# Editing a minibinder against a Levilactobacillus C40 family peptidase

The starting design is an 85-residue minibinder, and its target is a C40 family peptidase from Levilactobacillus, possibly just one domain of it. All structures and binding effects here are computed, not measured.

Target sequence: MGGITPAGVDCSGLVYALHRALGYAIPRDAQDQFANGYPIAPEELVAGDLVFFAQDHGTGTIHHVGLYAGNGQMIHAPKPGKKVQLAPLTTTELAPEYAGARRFWQ

Starting binder: EEELFFELITRETAERELEEARRQFRRFRDEDGEDGYYVHVPVDNEDQTFFAWVTQKDDGVYLNIILYDKEDDEYYLIKLLLLRR

Here is the predicted structure of the unmutated complex.
């Protein structure tokens, strides 16, 4: 019996897979996604943009990413113990850690 | 303004959406040469599965997702309009 480890789709893997469905290649891990995407100002944020969260109230190491879905919400692969879901950017435990947004498509 | 659809659907509806999506994927191939994407998303309850596809319409590009939650045996349809032409 070969051990089957589920190919874990962490937060960055979810958005990577969704971008592949859109026909775009993006980096696999969240830090590289943040480093290489086109920066998006908060007022320019639209559905399909990536939204990032980082340690040290958003200034440190990137630890989470989601796909912005409009209306202040994102689709994301959550922390352990939670299902993939639609969650508000501003009312979750992640909100104080918002690090910015990036766009790869266009 | 983006339009978001996120609704519980029946298994029968999910099967119809996936079958229609498979017919459409021939125009859109991933970098691996396959006719679409299926995303298994492991969470702590380990039972959610994504299948995602794209449709092009006059007003833009839609990202469509079937989310299946094996634990609850529920299907969700997610449609997200992206601002593309």
């Amino acid at each position: 019996m070969g051990g089957i480890t589920p190919a874990g789709v962490d937060c960055s893997g979810l958005v990577y897979a969704l971008h592949r469905a859109l026909g775009y290649a993006i980096p696999r891990d969240a830090q590289d996604q943040f480093a290489n995407g086109y920066p998006i100002a908060p007022e320019e944020l639209v559905a399909g943009d990536l939204v990032f969260f980082a340690q040290d109230h958003g200034t440190g190491t990137i630890h989470h990413v989601g796909l912005y879905a409009g209306n202040g919400q994102m689709i994301h692969a959550p922390k352990p113990g939670k299902k993939v879901q639609l969650a508000p950017l501003t009312t979750t435990e992640l909100a104080p850690e918002y690090a910015g947004a990036r766009r790869f498509w266009q | 303004e983006e339009e978001l659809f996120f609704e519980l659907i029946t298994r029968e509806t999910a099967e119809r959406e996936l079958e229609e999506a498979r017919r459409q994927f021939r125009r859109f191939r991933d970098e691996d040469g396959e006719d679409g994407y299926y995303v298994h998303v492991p969470v702590d309850n380990e039972d959610q599965t994504f299948f995602a596809w794209v449709t092009q319409k006059d007003d833009g590009v839609y990202l469509n997702i079937i989310l299946y939650d094996k634990e609850d045996d529920e299907y969700y349809l997610i449609k997200l309009l992206l601002l593309r032409r």

The binder rests its strands on a largely hydrophobic surface. Its F50, V54, L63 and I65 cover target helix residues L14, L18 and L22, while L4, F6 and L80 lie over target A69 and L86. At one edge, binder Q48 hydrogen-bonds to the backbone of target V84, and binder D69 and D72 form salt bridges with target K83.

## 1. Binder positions 81 and 84

The edits are L to M at position 81 and R to Y at position 84. L81, in the fourth strand, grazes target A47, and loop residue R84 has no steady contact.

In this variant, the predicted interaction with the target is weakened. The pose shifts, but both new residues engage as little as the old ones, so their contacts do not explain the loss.

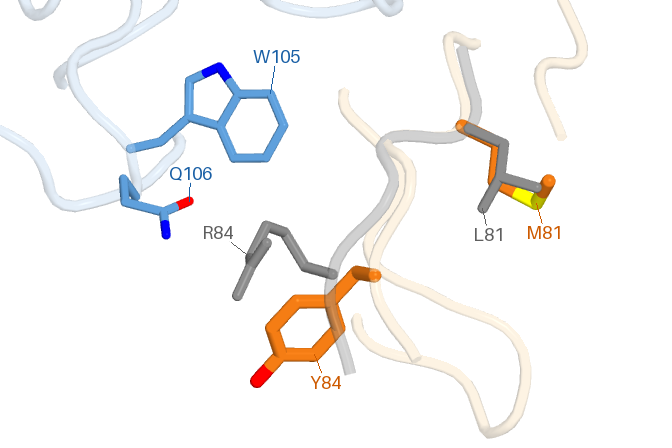
R to Y at position 84 and L to M at position 81 near target W105 and Q106, with old side chains gray, new ones orange and target residues blue. Throughout, dashed lines are the polar contacts of just the one model drawn; the description keeps to bonds found in a majority of the models.

## 2. Binder positions 31, 40 and 71

This variant has E to A at position 31, H to R at position 40 and E to D at position 71. Of the old residues, only E71 reaches the target, brushing K83.

In this model, the edits appear to leave the binder worse at binding. The pose moves, and none of the new residues holds a contact. The shorter aspartate may fall short of target K83, though its effect is not isolated.

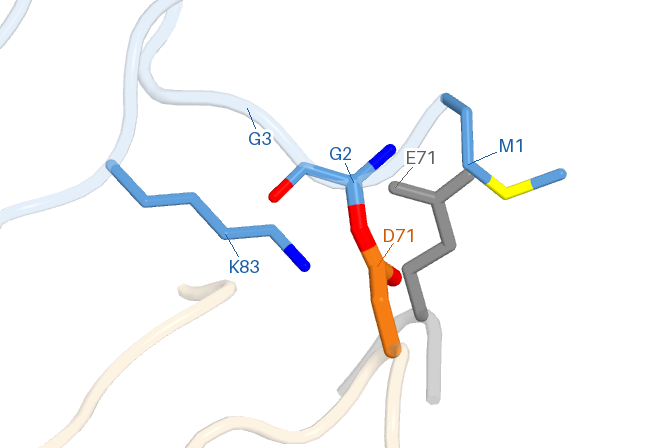
E to D at position 71, with target M1, G2, G3 and K83.

## 3. Binder position 6

The edit is F to H at position 6, where the first strand packs against target L86.

It seems to leave predicted affinity intact. H6 also packs on target L86, although binder L80 loses target A47. A more polar ring apparently serves here too.

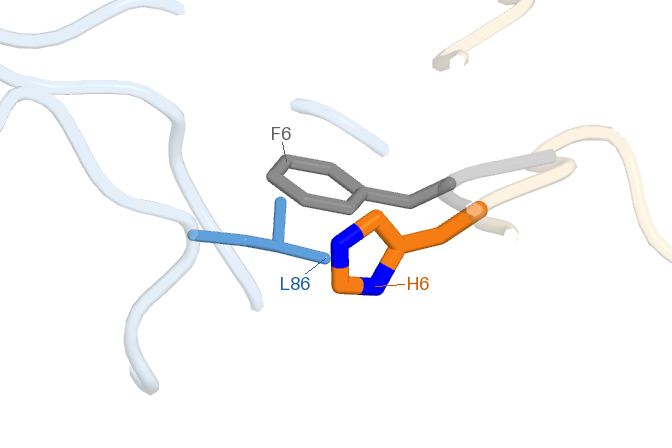
F to H at position 6, beside target L86.

## 4. Binder positions 4, 37 and 45

The loop edits are L to R at position 4, Y to F at position 37 and N to H at position 45. L4 packs on target A69 and L86, Y37 rests on target A21, and N45 has no lasting contact.

With these edits, the binder is predicted to bind about as before. In a shifted pose, R4, F37 and H45 only skim target L86, A21 and K82, respectively. The original packing at positions 4 and 37 may be dispensable.

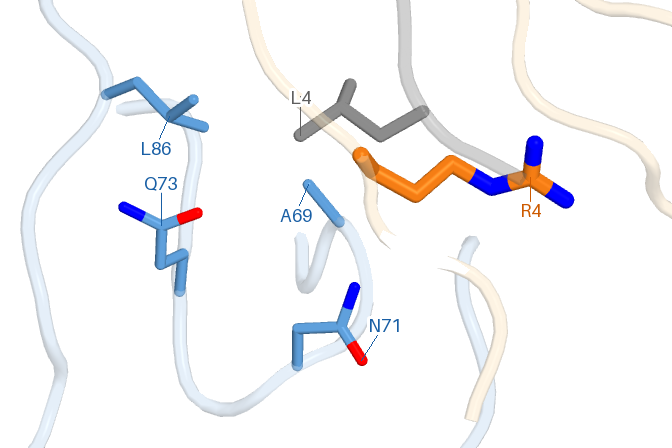
L to R at position 4, with target A69, N71, Q73 and L86.

## 5. Binder positions 37, 44 and 50

Here the edits are Y to F at position 37, D to N at position 44 and F to Y at position 50. Y37 touches target A21. D44 packs on target P80 and G81 and hydrogen-bonds to the latter's backbone. F50, in the second strand, covers target L14 and V84.

Predicted binding after these edits: greatly reduced. No reliable pose emerges. F37 was tolerated in variant 4, which points toward the other edits, perhaps the lost charge at 44 or a hydroxyl forced against hydrophobic residues at 50.

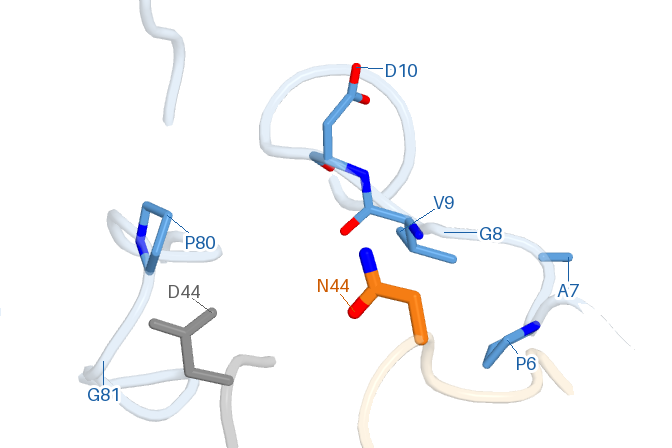
D to N at position 44, with the variant laid onto the earlier design's pose near target D10, P80 and G81.

## 6. Binder positions 38, 43 and 50

The variant combines Y to P at position 38, V to M at position 43 and F to I at position 50. Y38 makes no steady contact, V43 grazes target V84, and F50 packs on target L14 and V84.

The modelled interaction is greatly strengthened, and this becomes the best design so far. P38 stays off the target, M43 brushes target V9, and I50 keeps target V84. The binder resettles, bringing its I78 onto target I75 while giving up some packing on target L18, A47 and L86. A smaller hydrophobic residue at 50 may allow better seating, but the edits share the credit.

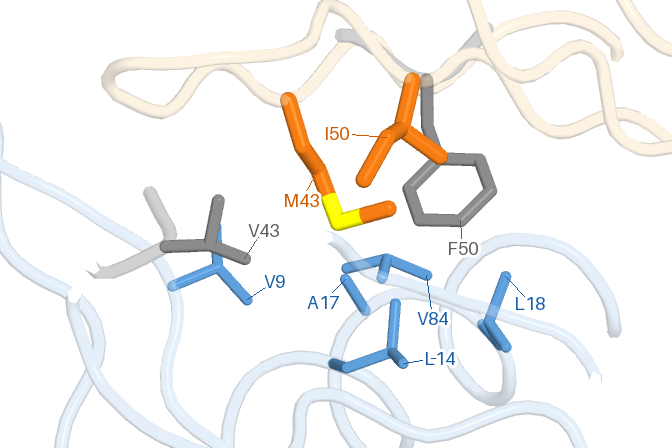
V to M at position 43 and F to I at position 50, with the old binder laid onto the new pose by target V9, L14, L18 and V84.

## 7. Binder positions 2, 48 and 81

The edits are E to D at position 2, Q to I at position 48 and L to V at position 81. E2 has no steady contact and L81 skims target A47. Q48, in the second strand, packs on target K83 and V84 and hydrogen-bonds to the V84 backbone.

In this model, the binder appears far worse at binding. D2 and V81 behave like their predecessors, but I48 loses hold of the target. The pose shifts, and a salt bridge from binder E71 to target K83 disappears. Losing glutamine's polar anchor is the likeliest cause.

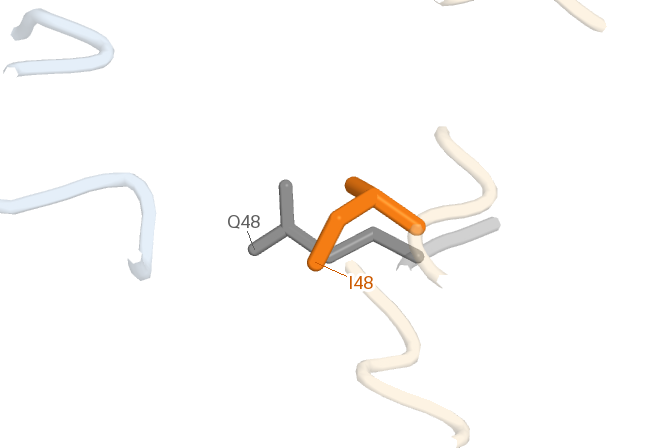
Q to I at position 48, with the old binder laid onto the new pose and no target residue close enough to draw.

## 8. Binder position 54

The edit is V to S at position 54, a second-strand site packed against target L22.

It seems to enhance predicted affinity, and S54 is carried forward. Serine keeps the L22 contact and adds a hydrogen bond to the backbone of target A21. Binder V39 gains target A17, while binder I78 leaves target I75. A small hydroxyl probably suits the end of this target helix, where backbone carbonyls often lack partners.

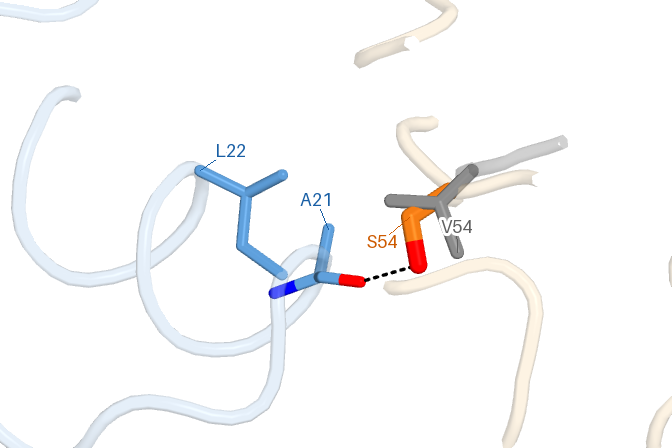
V to S at position 54, beside target A21 and L22.

## 9. Binder position 81

The edit is L to V at position 81, which lightly touches target A47.

The binder is expected to bind much as before, and the edit is not kept. V81 makes the same glancing contact, though binder L82 loses target A47. This tolerance suggests that V81 was not the main problem in variant 7.

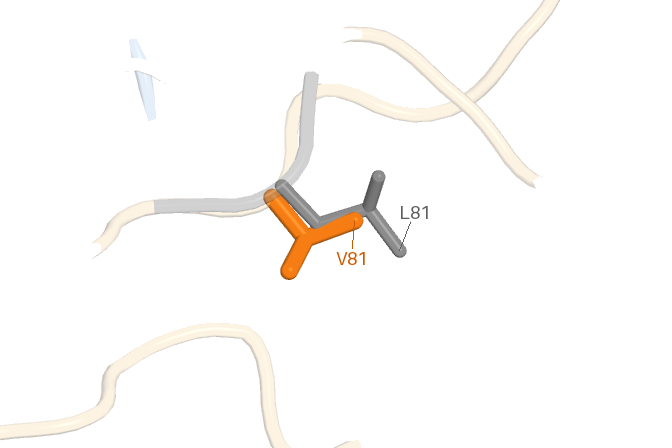
L to V at position 81, with no target residue near enough to show.

## 10. Binder positions 6, 48 and 52

This variant has F to M at position 6, Q to Y at position 48 and A to M at position 52. F6 now only grazes target L86, and A52 skims target L18 and A21. Q48 holds target K83 and V84, including the backbone hydrogen bond.

Computed binding after these edits: sharply reduced. The complex has no dependable pose to inspect. Tyrosine may be unable to replace the glutamine anchor, and methionine at 52 may crowd the target helix.

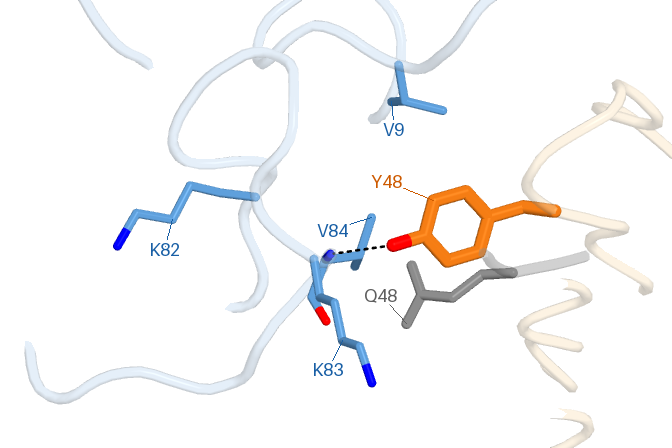
Q to Y at position 48, with target V9, K82, K83 and V84.

## 11. Binder position 39

The edit is V to E at position 39, a loop site packing on target A17, R20 and A21.

The predicted interaction is preserved, and the best design so far keeps V39. E39 forms a salt bridge with target R20 in place of the packing. Elsewhere, binder L67 and I78 gain contacts while V41 and M43 lose them. The new charge pairing seems only to offset what is given up.

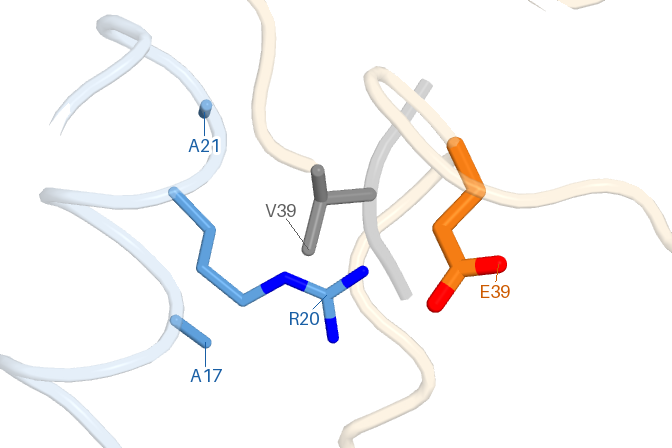
V to E at position 39, facing target A17, R20 and A21.

## 12. Binder positions 47, 52 and 80

The edits are D to S at position 47, A to L at position 52 and L to K at position 80. D47 brushes target G81, A52 lies lightly against target L18 and A21, and L80 packs on target A69.

In this model, the edits appear to leave the binder much worse at binding, with no trustworthy pose. As in variant 10, a larger residue at 52 may not fit. Lysine at 80 could also put a charge into hydrophobic packing.

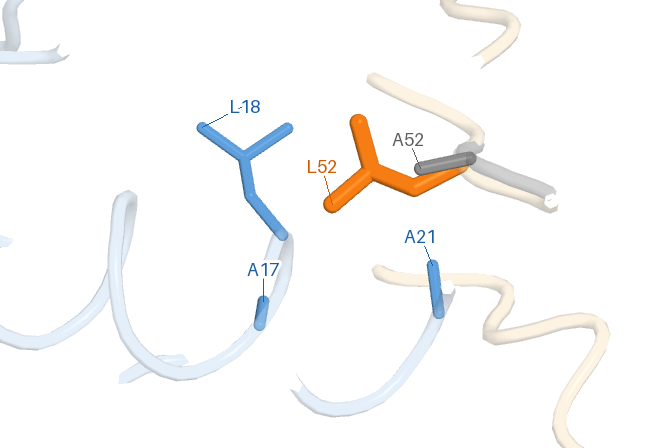
A to L at position 52, with target A17, L18 and A21.

## 13. Binder positions 42 and 48

The variant pairs P to L at position 42 with Q to A at position 48. P42 grazes target A17, and Q48 packs on target K83 and V84 with its backbone hydrogen bond.

The pair seems to diminish predicted affinity severely. L42 packs on target A17 and L18, but A48 has no steady contact, and the pose shifts. Every replacement of Q48 has accompanied a large loss, which suggests it matters, although it was never edited alone.

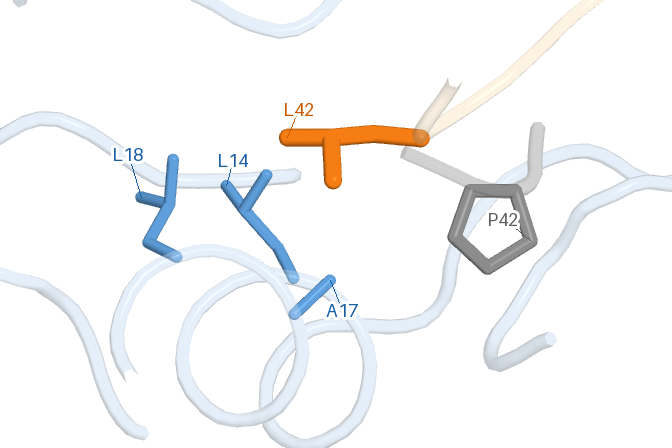
P to L at position 42, against target L14, A17 and L18.

## 14. Binder positions 32, 50 and 54

The edits are D to E at position 32, I to F at position 50 and S to V at position 54. D32, in the helix, has no stable contact. I50 packs on target V84, and S54 touches target L22 and hydrogen-bonds to the backbone of target A21.

This binder is predicted to bind far more loosely. E32 stays off the target, F50 regains target L14, and V54 keeps the packing without the hydrogen bond. Restoring these starting residues probably undoes earlier gains, despite phenylalanine's wider reach.

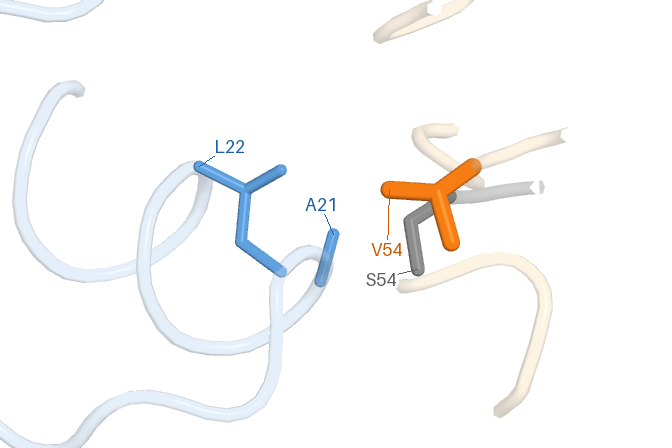
S to V at position 54, next to target A21 and L22.

## 15. Binder positions 47 and 82

This variant has D to K at position 47 and L to I at position 82. Loop residue D47 skims target G81, while L82, in the fourth strand, packs on target L22, A47, G48 and W105.

Predicted binding after these edits: improved, making this the best design so far. K47 hydrogen-bonds to the backbone of target G81 and packs on target K83. I82 retains only target A47 and W105. Binder H40 and P42 take over target helix contacts from Y37 and V39. Lysine's reach plausibly helps, but neither edit is tested alone.

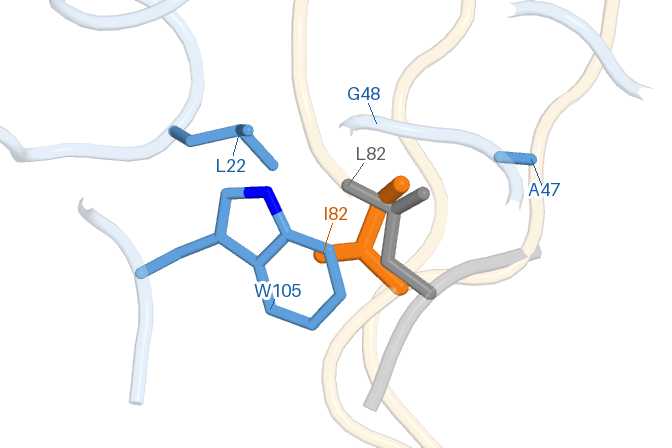
L to I at position 82, among target L22, A47, G48 and W105.

## 16. Binder positions 6, 32 and 39

The edits are F to H at position 6, D to Y at position 32 and V to Q at position 39. F6 packs on target L86, and the other two have no steady contact.

The modelled interaction is weakened, so the edits are dropped. H6 keeps target L86, Y32 makes no contact, and Q39 brushes target R20 and A21. Binder H40 and P42 lose their packing on the target helix. Since H6 was neutral in variant 3, disturbance of that loop is a plausible cause.

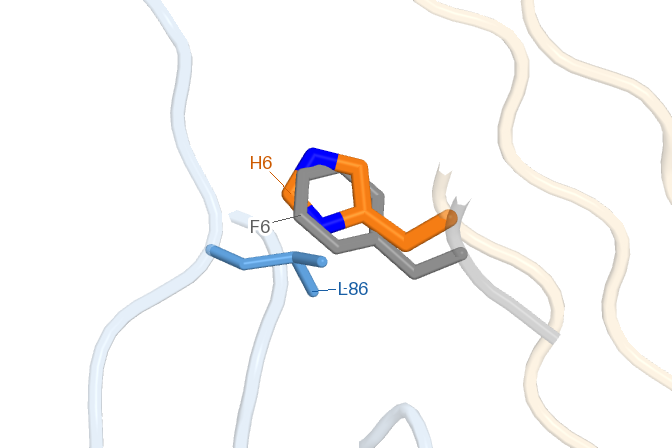
F to H at position 6, with target L86.

## The final design

The best design overall is variant 15, which carries P38, M43, K47, I50, S54 and I82. It is predicted to bind far better than the starting design, with a confidently modelled interface.

Final binder: EEELFFELITRETAERELEEARRQFRRFRDEDGEDGYPVHVPMDNEKQTIFAWSTQKDDGVYLNIILYDKEDDEYYLIKLLILRR

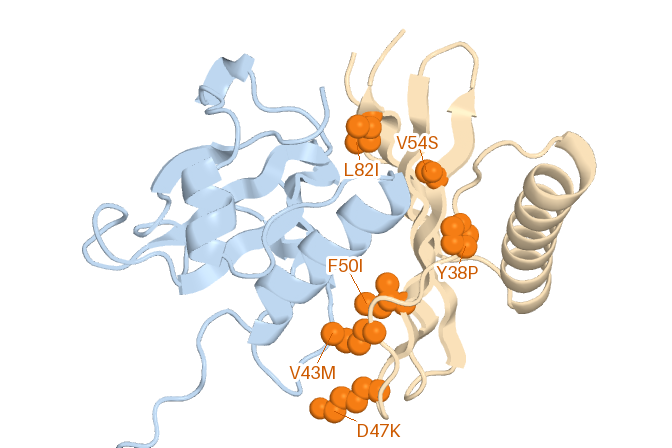
The whole final complex, with the target pale blue, the binder pale orange and side chains that differ from the start as orange spheres.

## What the predictions favor

The predictions favor a hydrophobic strand face bordered by polar contacts to the target's backbone. Binder I50, L63 and I65 cover target V84, L22 and L18, while I78, L80, I82 and L83 cover target I75, L86, A69, A47 and W105. Position 50 appears to suit isoleucine better than an aromatic ring.

The clearest single preference is serine at binder position 54, bonding to the backbone of target A21. At the other edge, the models favor keeping Q48 against target V84, probably with K47 reaching target G81. Acidic D69 and E71 pair with target K83. Binder positions 6 and 81 tolerate the conservative edits tested alone, and a salt bridge from position 39 brings no net gain.

The edits to avoid are replacing Q48, enlarging A52, putting an aromatic residue at 50 and placing a charge at 80. Each accompanies a large predicted loss, though always alongside other edits.